Biochemist: The target is UniProt Q0ATU2: MLDKKARIRTSREYRNVFEKGKRLSGRFLIIYYVENALDNNRFGFITNKKIGMAVIRNRIKRQLRAIVREYQGQVKNKHDIVLVARAGIGKSSFEGMEKDYIAIMKKAGLFARNANKID

The starting antibody Fv is: VH: EVQLVESGGGLVQPGGSLRLSCAASGFTVSNNYMNWVRQAPGKGLEWVSIIYRRGSTDYASWAKGRFTISRDNSKNTLYLQMNSLRAEDTAVYYCAREYGSWEYYFDYWGQGTLVTVSS VL: AYDMTQSPSTLSASVGDRVTITCQASQSIDSWLAWYQQKPGKAPKLLIHKASSLESGVPSRFKGSGSGTEFTLTISSLQPDDFATYYCQQYDSYSGEAYTFGGGTKVEIK

Backbone model:
């Protein structure tokens, strides 16, 4: 579970990331990210109805939060980062989602040096 | 030196089963994303399945339900259990190591083992 | 599902020729494409990743280029060791099938 300070909370905060942020697509995820004026990172999660029923969307959100929590100490600070689940994410295993997160975060240059957990 | 050696291929009747093995040396199978890729005679390459570092698995849609990827970490060996085999499963089967933890391409391949499904 | 279309399917060339092989993706894959070489009876060998990054030990006569939907592999001066089949592979992918390969281009001696 992410700390309250590490959550994007309002529609305005989400819109800022979508409008001003960079976008990278992965296999199961899209990230949007922008520098913020804080000392810390904030994360947001979007699952839309095309992914499936509410119970499935809630499971995916929980899984993505667990992945982000595991690697959050390795993410460069001062970024707002929104993870958008793509329609096919329901077919992925948890480790498939995790692998995709690591790949897209490395492509974005958002992991700090010496992040031993991610190679 | 990294090596991957497949075995267990052979002639099998339609509807039959076969288990392929891939003995790895020069690296630890459980620290890597390991894959099976097949090639029908005179045809191109087709991805089959992946096993992730913590043991989760994903499959090509046509393989799911019939094929099972697994490993034995004490033997440093990857397996592919193939059930309900069909003529179109006739192929050389390769095991392949994925480069790094976030790259989706294969830096080392075994020599392959031929599976022939014929009456 | 992503389709990867290679052309030509077969190409005849002589030692010393410049050879160009094309790979086309049905949707943009940015630069997430690899090239492999496969000789008869042998496993594929990785040549290039990320469209243009040459693997260690691969001769400099091999050059990859492209982004988005269209990619090329060029061999600037074909050598006897280069007669093989070449495959592209996208790895951007969302397609449900993860690792989509092109159909291959066989480079044959003229």
């Amino acid at each position: 579970m992410l700390d309250k300070k590490a959550r994007i909370r309002t529609s305005r905060e989400y819109r800022n990331v979508f409008e001003k942020g960079k976008r990278l697509s992965g296999r199961f995820l899209i990230i949007y990210y922008v520098e913020n004026a804080l000392d810390n990172n904030r994360f947001g999660f979007i699952t839309n109805k095309k992914i499936g029923m509410a119970v499935i969307r809630n499971r995916i959100k929980r899984q993505l939060r667990a992945i982000v929590r595991e690697y959050q100490g390795q993410v460069k600070n001062k970024h707002d980062i929104v993870l958008v689940a793509r329609a096919g994410i329901g077919k992925s295993s948890f480790e498939g989602m995790e692998k995709d997160y690591i790949a897209i975060m490395k492509k974005a240059g958002l992991f700090a040096r010496n992040a031993n957990k991610i190679d | 030196e990294v090596q991957l050696v497949e075995s267990g291929g052979g002639l099998v009747q339609p509807g039959g089963s076969l288990r392929l093995s891939c003995a790895a040396s020069g690296f630890t199978v459980s620290n890597n994303y390991m894959n099976w890729v097949r090639q029908a005679p005179g045809k191109g390459l087709e991805w089959v399945s992946i096993i992730y570092r913590r043991g989760s698995t994903d499959y090509a849609s046509w393989a799911k339900g019939r094929f099972t990827i697994s490993r034995d970490n004490s033997k440093n060996t990857l397996y592919l259990q193939m059930n309900s085999l069909r003529a179109e499963d006739t192929a050389v089967y390769y095991c392949a190591r994925e480069y790094g933890s976030w790259e989706y391409y294969f830096d080392y391949w075994g020599q392959g083992t031929l599976v022939t499904v014929s009456s | 599902a992503y389709d990867m279309t290679q052309s030509p399917s077969t190409l005849s060339a002589s030692v010393g020729d410049r050879v160009t092989i094309t790979c086309q993706a049905s949707q943009s894959i940015d630069s997430w494409l690899a090239w492999y070489q496969q000789k008869p009876g042998k496993a594929p060998k990785l040549l290039i990743h990320k469209a243009s990054s040459l693997e260690s030990g691969v001769p400099s006569r091999f050059k990859g280029s492209g982004s988005g939907t269209e990619f090329t592999l060029t061999i600037s001066s074909l050598q006897p060791d280069d007669f093989a089949t070449y495959y592209c592979q996208q790895y951007d992918s969302y397609s449900g099938e993860a690792y989509t390969f092109g159909g291959g281009t066989k480079v044959e001696i003229k």

How does it sit?

Structural biologist: These structures and outcomes are all computed predictions, untested by experiment. With each chain numbered sequentially, heavy-chain Y52, R54, G55 and S56 gather around target E95. Heavy-chain Y33, Y52 and Y104 lie against target K99, which pairs with heavy-chain E98. Heavy-chain W102 and light-chain W32 cover the target helix farther along.

Biochemist: Do heavy-chain N31->D and Y33->D tend to improve or spoil binding?

Structural biologist: N31 has no lasting contact, while Y33 rests on target K99. The pair is predicted to do neither, so the baseline stands. The pose is too uncertain to show whether an aspartate pairs with that lysine.

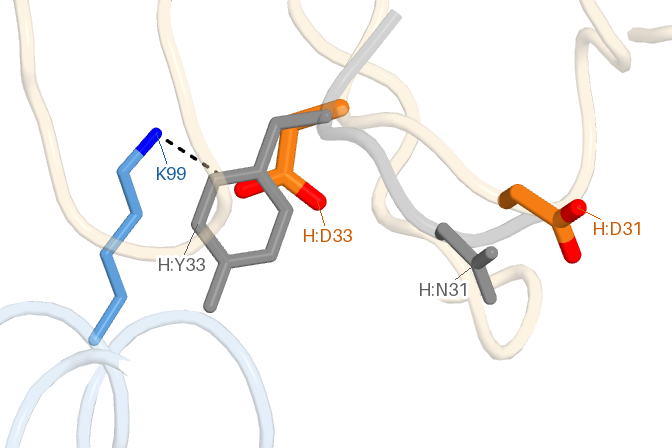
Heavy-chain Y33->D and N31->D with target K99, showing old side chains in gray, new ones in orange and target residues in blue. Dashes in these pictures mark polar contacts in a single prediction; the text counts only contacts that most of the models share.

Biochemist: With heavy-chain N31->D and light-chain K50->A, would the complex be more or less stable?

Structural biologist: Neither original residue consistently touches the target. The prediction is less stable, and without a reliable pose the cause is unclear.

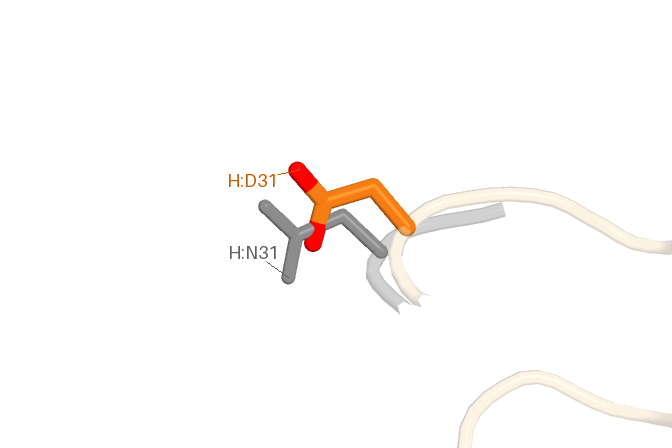
Heavy-chain N31->D, with no target residue close enough to draw.

Biochemist: Is the light-chain Y94->W variant a tighter or looser binder?

Structural biologist: Y94 leans on target R86. Predicted affinity roughly matches the baseline, which stays. Either aromatic ring may serve, though the new placement is uncertain.

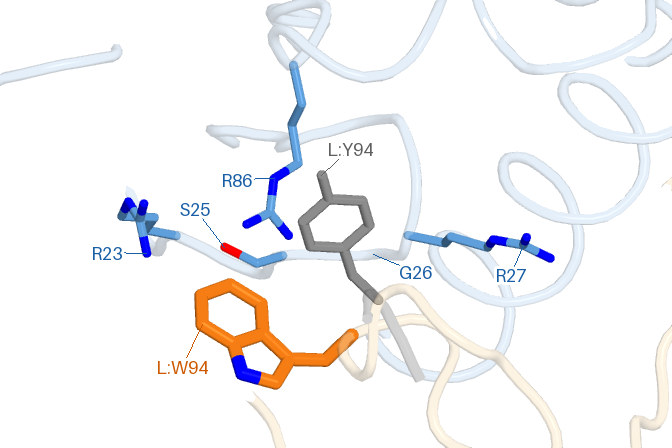
Light-chain Y94->W with target R27 and R86, the old binder overlaid on the new pose.

Biochemist: Would heavy-chain N31->D and G100->D disrupt binding?

Structural biologist: Neither position holds a steady contact. Binding probably suffers in the prediction, but no dependable structure explains why.

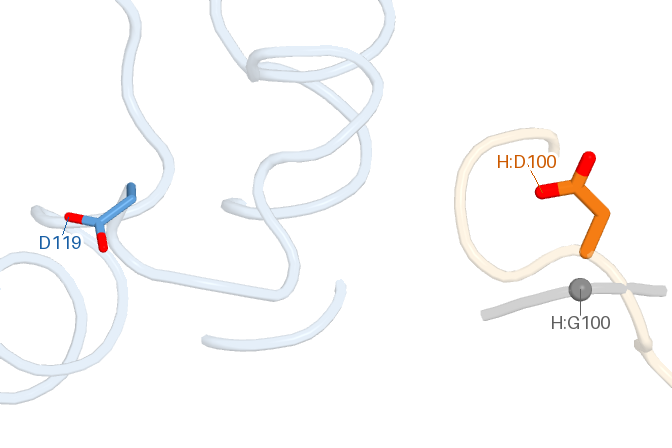
Heavy-chain G100->D with target D119.

Biochemist: Does heavy-chain D58->E with light-chain Y91->W gain or lose affinity?

Structural biologist: D58 hydrogen-bonds to target S93, while Y91 has no regular partner. The variant gains greatly in predicted affinity and becomes the baseline. Heavy-chain E58 forms a salt bridge with target R27, and light-chain W91 lies against target G26, R27 and R86. Light-chain D30 and S31 add hydrogen bonds to the target's S25 backbone and K107, respectively. The longer acid and broader ring plausibly reach these target loops better, though their contributions cannot be separated.

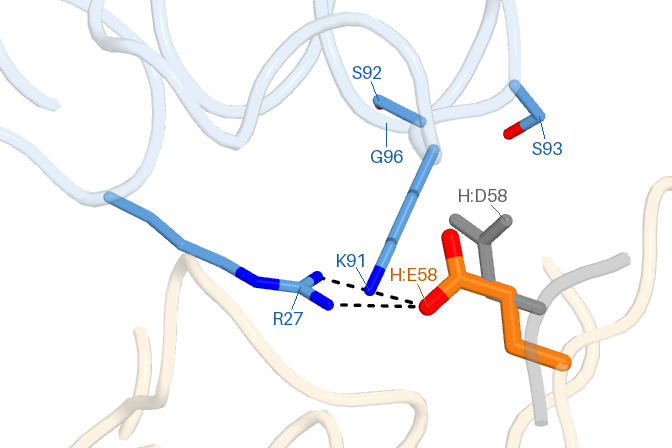
Heavy-chain D58->E with target R27 and S93.

Biochemist: Does heavy-chain G100->K improve or spoil binding?

Structural biologist: This CDR-H3 glycine has no persistent contact. Predicted binding hardly changes, so glycine stays. The lysine only grazes target K99, and contacts gained and lost elsewhere may cancel.

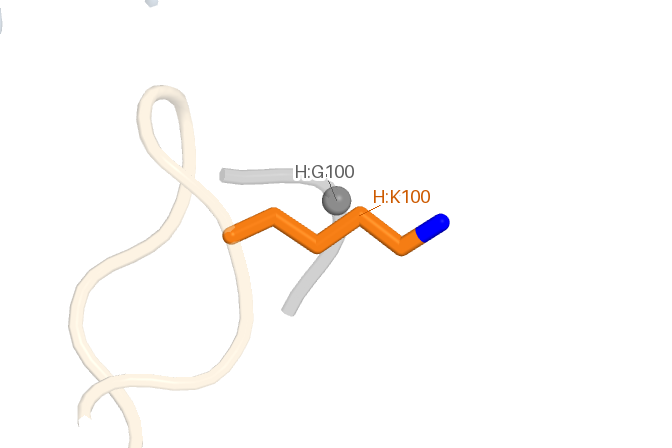
Heavy-chain G100->K, with no target residue near enough to show.

Biochemist: Would heavy-chain S61->D and light-chain S93->D make the complex more or less stable?

Structural biologist: S61, in the framework, has no settled contact, and light-chain S93 rests against target R27. The modelled complex is less stable. The aspartates form salt bridges with target K91 and R86, respectively, but CDR-H3 loses contacts with target K99, D100 and I102, which may outweigh them.

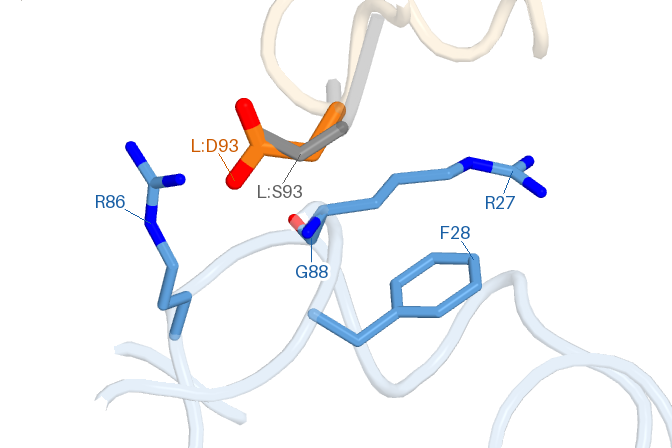
Light-chain S93->D with target R27, F28, R86 and G88.

Biochemist: Is light-chain S93->D alone tighter or looser than the baseline?

Structural biologist: It replaces the same serine beside target R27, and predicted binding is looser. The aspartate pairs with target R86 but leaves R27, while heavy-chain W102 loses target I102 and K106. Forming that bridge may shift the antibody away from better contacts.

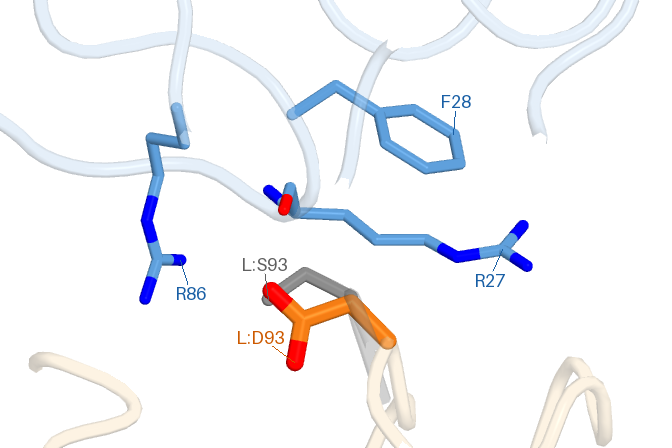
Light-chain S93->D with target R27, F28 and R86.

Biochemist: Would heavy-chain E103->W and light-chain K50->D disrupt binding?

Structural biologist: E103 makes a backbone hydrogen bond to target K99, and K50 now lies against target K107. The substitutions are predicted to enhance binding, and both enter the baseline. Light-chain D50 forms a salt bridge with target K107, plausibly turning repulsion into attraction. Heavy-chain W103 only brushes target K99, but either substitution could contribute.

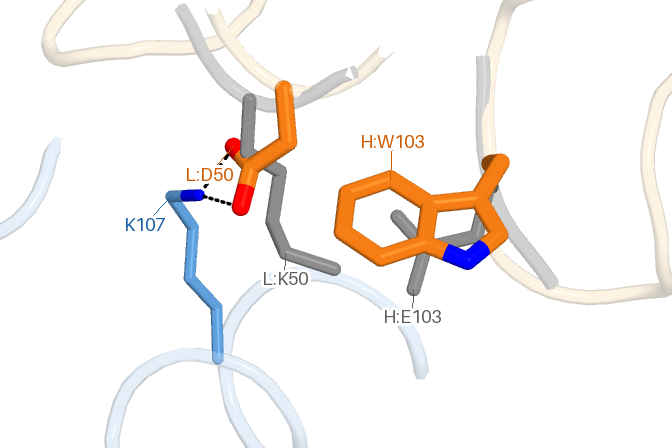
Heavy-chain E103->W and light-chain K50->D with target K107.

Biochemist: Does heavy-chain W103->G with light-chain Y99->D gain or lose affinity?

Structural biologist: W103 skims target K99, and light-chain Y99 hydrogen-bonds to it. The variant loses predicted affinity. The glycine still grazes that lysine, but the aspartate finds no steady partner, and heavy-chain Y104 loses target R27, K99 and D100. Removing both rings may leave the neighbouring interface unsupported.

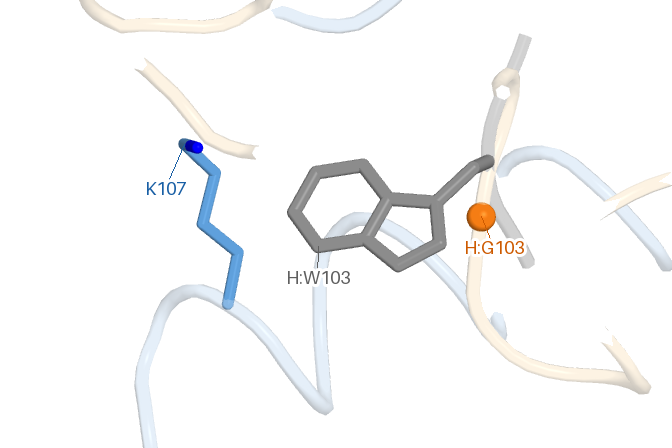
Heavy-chain W103->G with target K107.

Biochemist: Does heavy-chain W103->E alone tend to improve or spoil binding?

Structural biologist: The tryptophan has only that glancing contact with target K99. The prediction is that glutamate probably spoils binding. The backbone hydrogen bond returns, but light-chain Y99 loses target K99 and heavy-chain Y104 loses target A103. The tryptophan stays, and may help by positioning its neighbours.

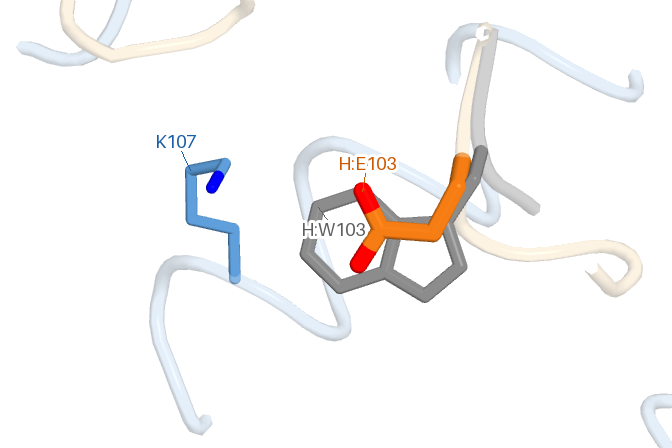
Heavy-chain W103->E with target K107.

Biochemist: With heavy-chain Y99->G and S101->E, is the complex more or less stable?

Structural biologist: This tyrosine has no lasting contact, and S101 just reaches target D119. The complex is predicted to be more stable, making this the baseline. Heavy-chain G99 still lacks a partner, while E101 makes a backbone hydrogen bond to target K106. An acid may also suit that lysine's charge, though the glycine could help by reshaping the loop.

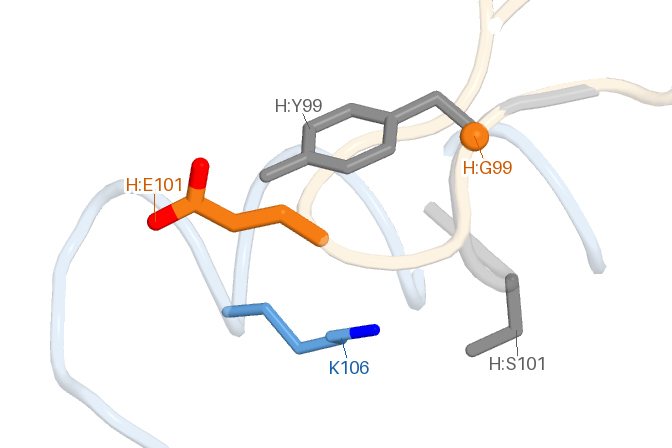
Heavy-chain S101->E and Y99->G with target K106, the old binder overlaid on the new pose.

Biochemist: Is the variant with heavy-chain Y52->K and R53->Y plus light-chain W91->A tighter or looser?

Structural biologist: Y52 covers target E95, G96 and K99; R53 lightly touches target E95, I102 and D119; W91 rests on target G26 and R27. Predicted binding is far looser, with no trustworthy pose. Losing aromatic packing on two patches is a plausible cause, but no single substitution can be blamed.

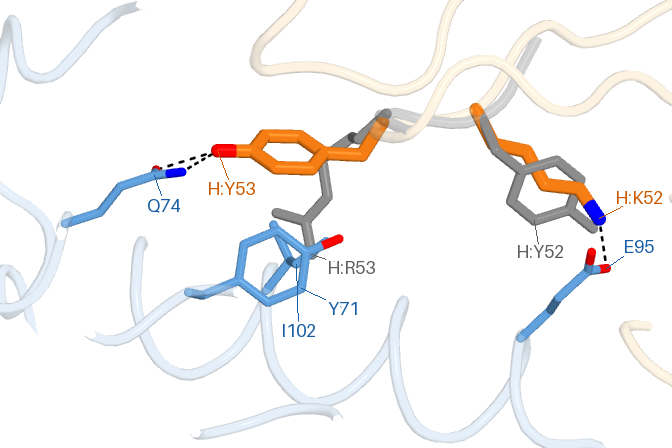
Heavy-chain R53->Y and Y52->K with target Y71, Q74, E95 and I102, the old binder overlaid on the new pose.

Biochemist: Would heavy-chain E101->Q disrupt binding?

Structural biologist: E101 has that backbone hydrogen bond to target K106. Yes, predicted binding weakens. Glutamine keeps the bond, but heavy-chain W102 loses target K106 and K107, and heavy-chain R54 trades a salt bridge with target E70 for one with E95. Since glutamine is similar in size but neutral, the charge seems to matter.

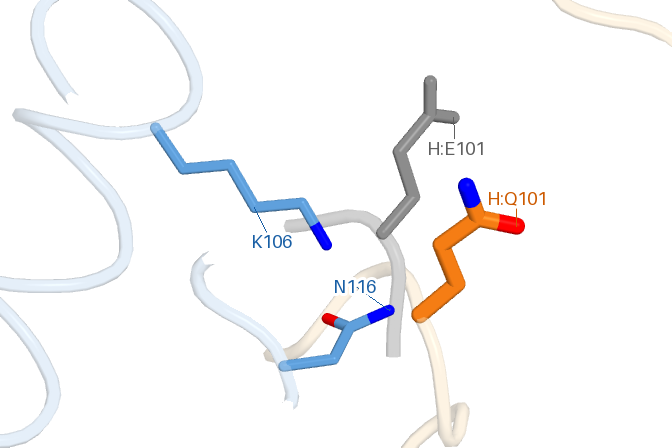
Heavy-chain E101->Q with target K106 and N116.

Biochemist: Which design comes out best?

Structural biologist: The one carrying heavy-chain D58->E, Y99->G, S101->E and E103->W with light-chain K50->D and Y91->W, predicted to bind far better than the start: VH: EVQLVESGGGLVQPGGSLRLSCAASGFTVSNNYMNWVRQAPGKGLEWVSIIYRRGSTEYASWAKGRFTISRDNSKNTLYLQMNSLRAEDTAVYYCAREGGEWWYYFDYWGQGTLVTVSS VL: AYDMTQSPSTLSASVGDRVTITCQASQSIDSWLAWYQQKPGKAPKLLIHDASSLESGVPSRFKGSGSGTEFTLTISSLQPDDFATYYCQQWDSYSGEAYTFGGGTKVEIK

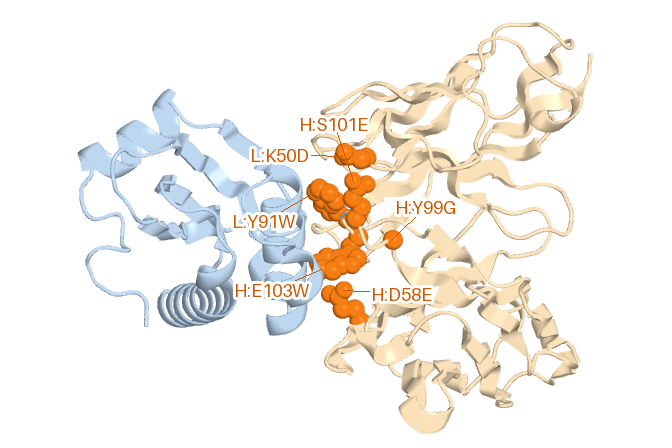
The whole final complex, with the target pale blue, the binder pale orange and side chains that differ from the start as orange spheres.

Biochemist: What does this target want from a binder?

Structural biologist: The predictions favor acids facing its basic residues: heavy-chain E58 at target R27, heavy-chain E98 at target K99, heavy-chain E101 near target K106 and light-chain D50 at target K107. They also favor aromatic packing, with heavy-chain Y52, W102, Y104 and probably W103 along the target helix, joined by light-chain W32, and light-chain W91 on target G26 and R27. The favored design keeps the hydrogen bonds from heavy-chain R54 through S56 to target E95, and from light-chain Y99 to target K99. Many of these positions are never varied alone, so their individual worth is inferred.

The predictions argue against aspartate at light-chain 93, neutralizing heavy-chain E101 and stripping several interface rings at once. A new salt bridge appears to be a poor trade when it costs packing along the helix.